Substitutions in a minibinder against a J domain-containing protein

Target, J domain-containing protein: MNYYDILGVDENADSESIKKAYKKLAKKHHPDLNPENVKSSEEHFKKINEAYHVLIDDKEREKYDQFGSEYIPRKAPQWQATNVWTGTWDYIR

Starting binder: SNYNLRIEPDPEKGQLNVWARENSEYDGKTVRFTLLQVWRSGYYVTLEIYDVEMSSEKPFIIELKEEYRSNPGVKSLWLASELLDQ

Predicted complex (target, then binder):
Amino acid sequence: MNYYDILGVDENADSESIKKAYKKLAKKHHPDLNPENVKSSEEHFKKINEAYHVLIDDKEREKYDQFGSEYIPRKAPQWQATNVWTGTWDYIR
Amino acid sequence: SNYNLRIEPDPEKGQLNVWARENSEYDGKTVRFTLLQVWRSGYYVTLEIYDVEMSSEKPFIIELKEEYRSNPGVKSLWLASELLDQ
């Protein structure tokens, strides 16, 4: 199954359609929301996340569309990440 | 903390005010933000992605919607950033 099939969207889907599909599937297959099938949900949820992060990024999507099964995801992003909420507004790290 | 960003919560509005720090790598540049919802199980959901030209003078405002935070299984929200090269 390709990334479009995983998200259940058309290959010409715009970013808003991709976002809506992701949010629906993430809720449906989140392991914490599907305790009866944690291992299966976990595997599916990882595929949903991978598909989304590629298809929502215009540059990565173009590479994916060009290379198909030979597509190599970019290495982990060089993110700077900050905790912005932890159950209270008084804790930002 | 992020040395490229100044982040100040506004709890009354449910928002974050985000500036590039003056003369930082992000000041005047396009930055991609990824808002992540982290669950106590360790899984995360990408809630939002923004591509923003950052400023040290005018904030970018991010809404932390109550629905992102209300489920007791949610541990935290994280803001990830990366510089977009042009």

Every structure and every effect on binding described here comes from computation, not from experiment.

1. The first candidate is S1D/P11W/Q15M. Binder P11 rests against target W89, while S1 and Q15 only graze target R93 and W89, respectively. Should these substitutions be made, recognition of the target is predicted to continue essentially unaltered. W11 lies against target V84 and W85, D1 and M15 find no steady partner, and binder P9 and L64 leave target W89. Gains and losses may cancel. The starting binder remains the working design.

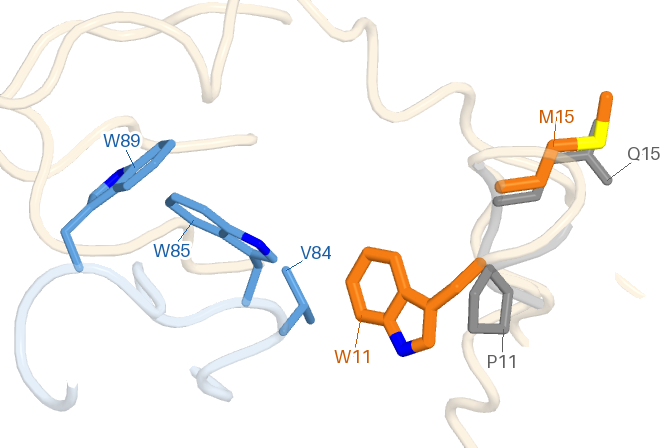
P11W and Q15M beside target V84, W85 and W89, with old side chains in gray, new ones in orange and target residues in blue. Throughout, dashed lines are the polar contacts of just the one model drawn; a bond that most other predictions lack is treated as absent in the text.

2. In L16A/R69N, the original binder residues L16 and R69 lie against target V84 and W85, respectively. Once the pair is introduced, the modelled interaction weakens, and the candidate is set aside. It has no reliable pose from which to read contacts. Shortening both side chains plausibly uncovers a hydrophobic stretch of the target strand, but their effects cannot be separated.

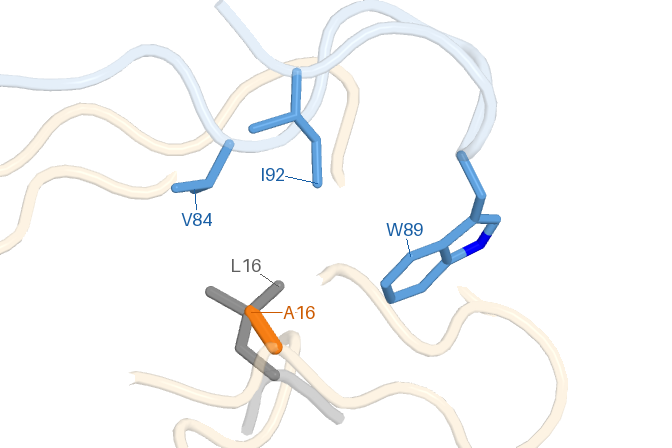
L16A laid onto the earlier design's pose, with target V84, W89 and I92.

3. V74I enlarges a binder loop residue that brushes target W85. The variant's predicted binding parallels that of the working design. I74 touches W85 just as lightly, so the extra carbon seems to bury little. V74 stays.

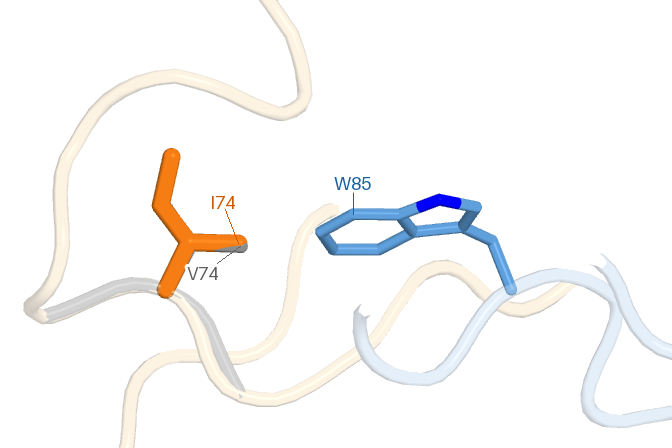
V74I beside target W85.

4. L5M changes a residue in the binder's first strand that has no steady target contact. Compared with the working design, it produces roughly equivalent computed binding. M5 just reaches target T82. Elsewhere, binder W39 picks up target L33, while binder E82 loses its hydrogen bond to target W79. These small exchanges appear to balance, and L5 is kept.

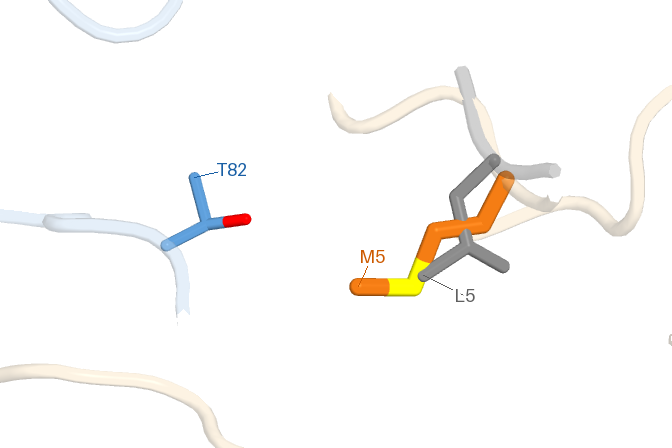
L5M beside target T82.

5. W78E replaces a tryptophan in the binder's sixth strand that lies across target A81, T82 and N83. With W78E, predicted binding improves. The glutamate keeps T82 and N83 but lets go of A81. Farther away, binder W39 meets target L33, binder Y43 meets target H30, and the backbone of binder L47 hydrogen-bonds to target K23, although binder N2 leaves target Q80. Removing the bulky ring may let the binder settle better as a whole. This candidate becomes the working design.

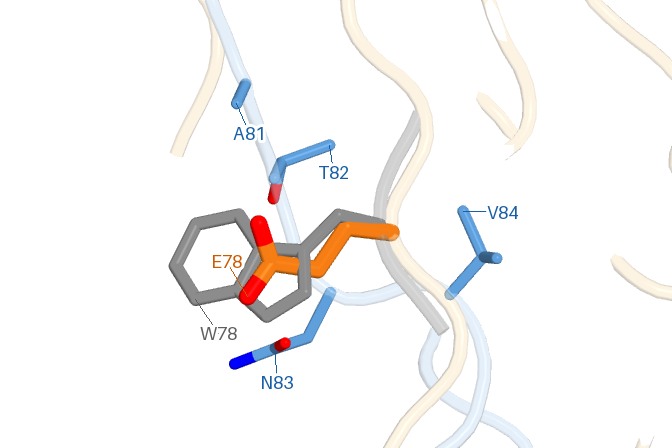
W78E with target A81, T82, N83 and V84.

6. Y43F removes the hydroxyl from a ring in the binder's fourth strand that nestles among target H30, P31, E42 and F45. In that event, affinity is expected to decrease sharply, so Y43 stays. No dependable pose emerges. The tyrosine hydrogen-bonds to E42 in the starting binder, which suggests a role for the hydroxyl. That bond is absent from the working design's model, however, so the explanation is tentative.

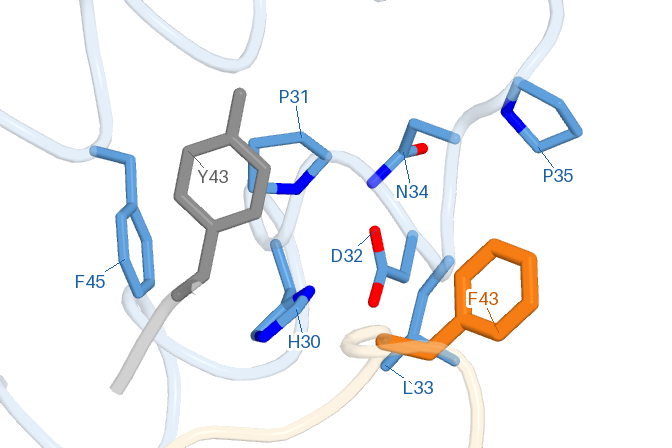
Y43F laid onto the earlier design's pose, with target residues including H30, P31, D32 and F45.

7. R21F alters a binder loop arginine that hydrogen-bonds to the backbone of R93, the target's last residue. Should it be made, recognition of the target is predicted to deteriorate greatly. The variant cannot be placed with confidence. A phenylalanine side chain cannot donate that hydrogen bond, though one lost bond may not explain so large a drop. R21 is retained.

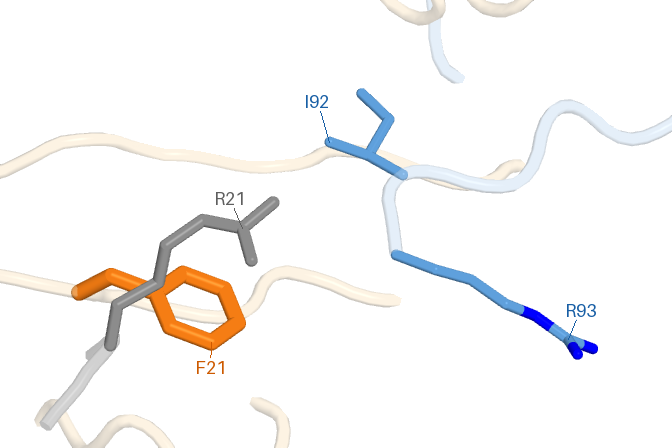
R21F laid onto the earlier design's pose, with target I92 and R93.

8. Next is R21Q/R32E/L36Q. Binder R21 bonds to the backbone of target R93, binder R32 forms a salt bridge with target D57 while lying near target R74, and binder L36 leans on target W79. Once all three substitutions are introduced, the computed interaction weakens severely, and no trustworthy pose remains. Reversing the charge opposite D57 could cause repulsion, and a polar amide may suit W79 less than leucine does. No single substitution can be blamed, and none is kept.

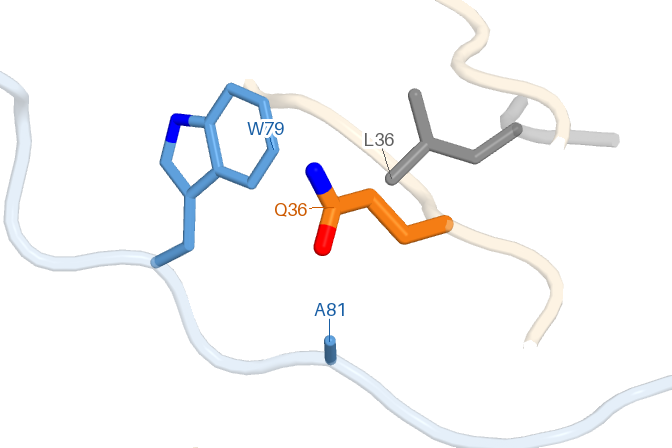
L36Q laid onto the earlier design's pose, with target W79 and A81.

9. In Q37E/S81A, binder Q37 has no steady partner, whereas binder S81 pairs backbone to backbone with target Q80 and also bonds to that backbone through its hydroxyl. The variant's predicted binding far outperforms that of the working design. The pose shifts: binder A81 now pairs with target T82, two residues along, and sits against target V84. Binder N2, L5 and I7 also gather on V84 as binder L16 leaves it. Losing the hydroxyl may free the strand to take a better packed register, though a contribution from Q37E cannot be excluded. Both substitutions join W78E in the working design.

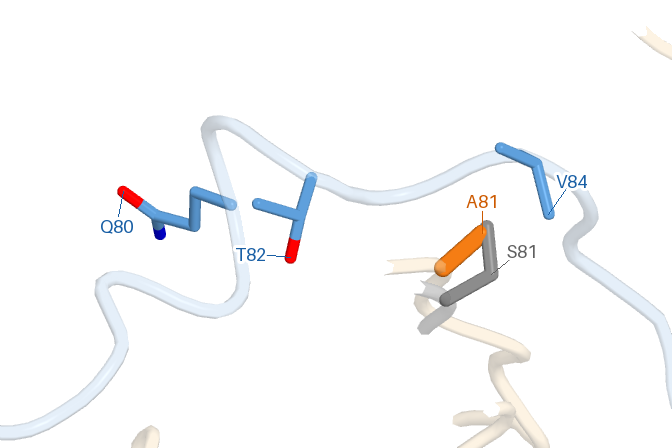
S81A with target Q80, T82 and V84.

10. Y43D/E78F changes two interface positions. Binder Y43 contacts target H30, P31 and F45 and now hydrogen-bonds to target E42, while binder E78 bonds to target N83 and touches target T86. Compared with the working design, the pair produces much looser modelled binding. In a shifted pose, D43 retains only E42, placing two negative charges together. F78 lies against target W79, N83 and T86 without the hydrogen bond. Lost ring packing and repulsion at position 43 are likely costs, but E78F may share the blame. The candidate is dropped.

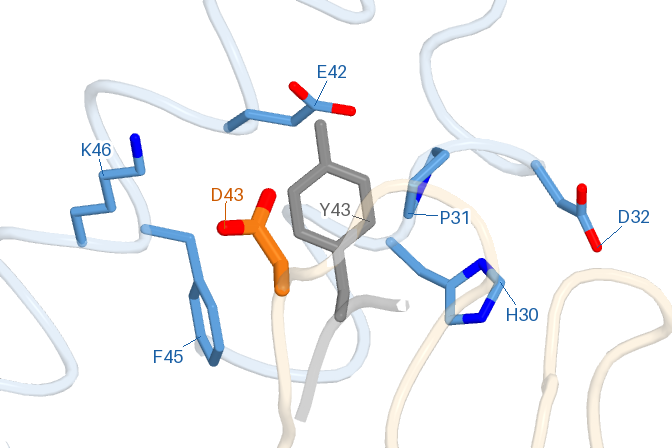
Y43D with target H30, P31, D32, E42, F45 and K46.

11. In Q15M/L36W/Y43M, binder Q15 has no steady contact, L36 rests on target W79, and Y43 sits among target H30, P31, E42 and F45. With these substitutions, predicted binding weakens. The pose moves, M15 remains unengaged, and W36 only skims target H53 and Q78. M43 keeps E42 and F45 but loses H30, P31 and the hydrogen bond, while binder W39 and S41 lose target D32. Methionine seems only a partial stand-in for tyrosine, though the bulk of W36 could also displace the binder. The working design is unchanged.

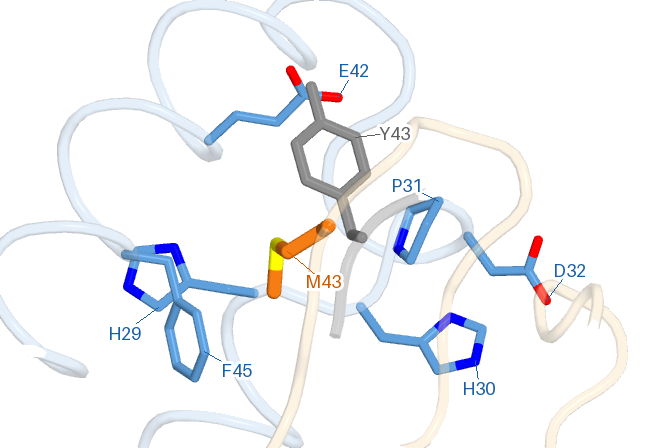
Y43M with target H29, H30, P31, D32, E42 and F45.

12. In Y44K/G73K/A80R, binder Y44 lies on target W79, G73 has no steady contact, and A80 touches target W79 and T82. If all three are substituted, affinity is expected to increase. K44 only grazes target F45 and N49, but K73 reaches target L33, and R80 hydrogen-bonds to the backbone of target A81 while keeping T82. The longer side chains at 73 and 80 plausibly repay the lost W79 contacts, although none of the three is tested alone. All are carried into the working design.

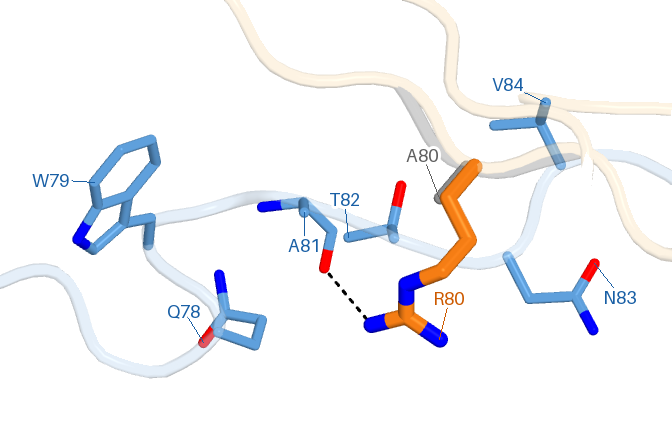
A80R with target residues including W79, A81, T82 and N83.

13. I7V trims a residue in the binder's first strand that sits against target V84 and W85. Should it be made, predicted recognition continues much as before. V7 keeps both contacts, suggesting that the smaller branched side chain is sufficient. The working design retains I7.

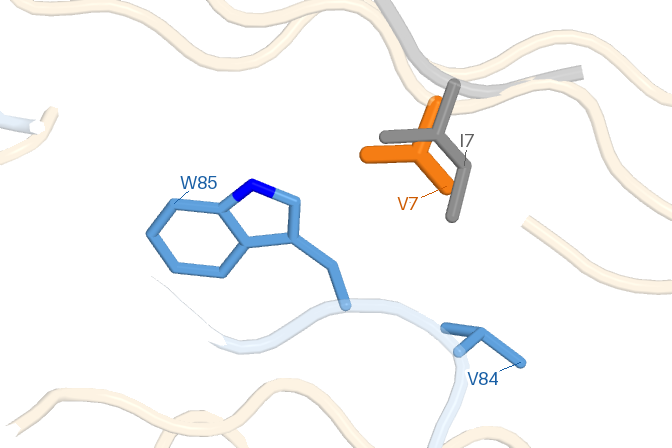
I7V with target V84 and W85.

14. W39L/T46L/E48D affects the binder's third and fourth strands. W39 covers target H30, D32 and L33. T46 fits against target Y22 and Y52, hydrogen-bonds to target H53, and bonds to Y22 through its backbone. E48 forms a salt bridge with target K19. Once the substitutions are introduced, the modelled interaction weakens greatly. The binder shifts, leaving L39 without a steady partner, L46 against target K27 and D48 paired with target K23. The salt bridge from binder R32 to target D57 also breaks. Several anchors go together, which probably explains the size of the loss. The candidate is discarded.

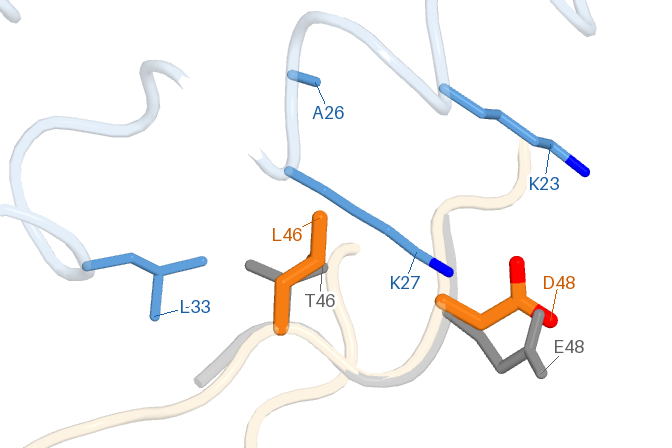
T46L and E48D, with the old binder laid onto the new pose, beside target K23, A26, K27 and L33.

15. P9L replaces a proline in the binder's first strand that rests on target Y91. The variant's computed binding is about level with the working design's. L9 also rests on Y91, so either nonpolar side chain appears to serve. P9 stays.

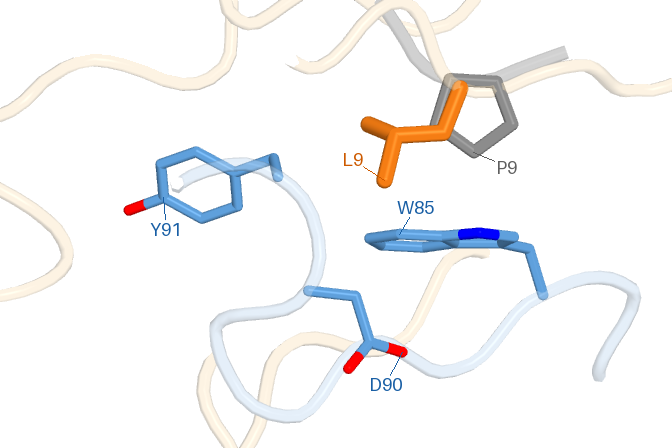
P9L with target W85, D90 and Y91.

16. W39F shrinks the binder ring that spans target H30, D32 and L33. Compared with the working design, it produces far looser predicted binding. F39 reaches only H30, and a new contact between binder V45 and target A26 does not compensate. The breadth of tryptophan seems necessary to cover this loop, consistent with L39 losing contact in candidate 14. W39 is kept.

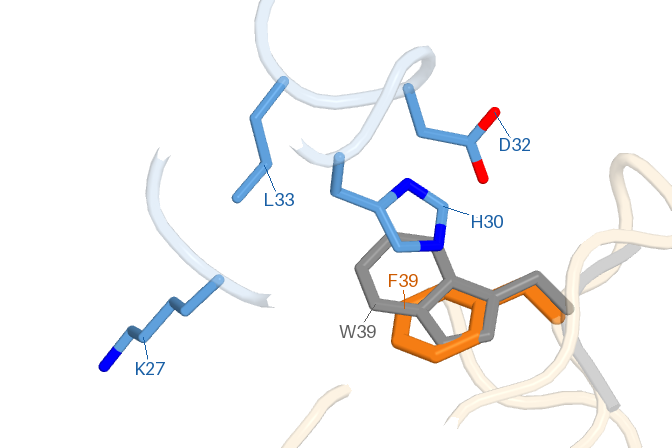
W39F with target K27, H30, D32 and L33.

The best design overall is candidate 12, which carries Q37E/Y44K/G73K/W78E/A80R/S81A. It is predicted to bind far better than the starting binder, and its interface is modelled with confidence.

Final binder: SNYNLRIEPDPEKGQLNVWARENSEYDGKTVRFTLLEVWRSGYKVTLEIYDVEMSSEKPFIIELKEEYRSNPKVKSLELRAELLDQ

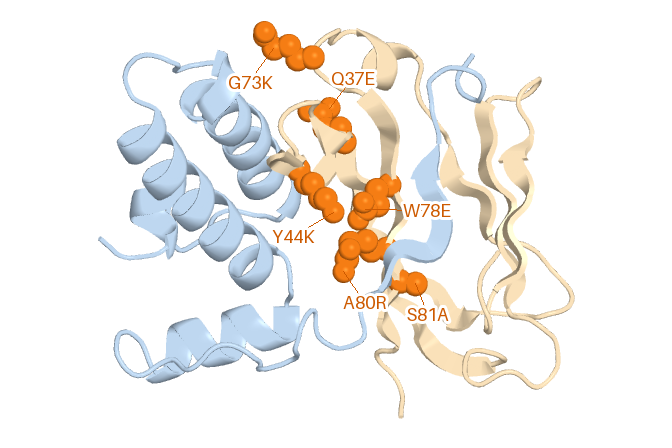
The final complex, with the target in pale blue, the binder in pale orange and the side chains that differ from the start as orange spheres.

The predictions favor a binder that holds both the target's helical region and its C-terminal strand. In the helical region, the clearest preferences are tryptophan at binder position 39, across the target's H30–L33 loop, and tyrosine at 43, between that loop and target E42 and F45. Even phenylalanine is a poor replacement at either. Binder S41, T46, E48 and R32 supply polar partners for target D32, H53, K19 and D57, respectively, although none is tested alone.

Along the target strand, the models favor backbone pairing through binder positions 77, 79 and 81, with hydrophobic L5, I7, L16, L77 and L79 covering target V84 and W85. Glutamate is preferred to tryptophan at binder position 78. Alanine at 81 and long basic residues at 73 and 80 belong to favorable combinations, while the modest nonpolar swaps at 5, 7, 9 and 74 change little. The predictions argue against shrinking the binder's aromatic anchors, replacing its R21 with phenylalanine, or shortening its L16 and R69 together. Less directly, they also disfavor acidic side chains opposite target E42 and D57.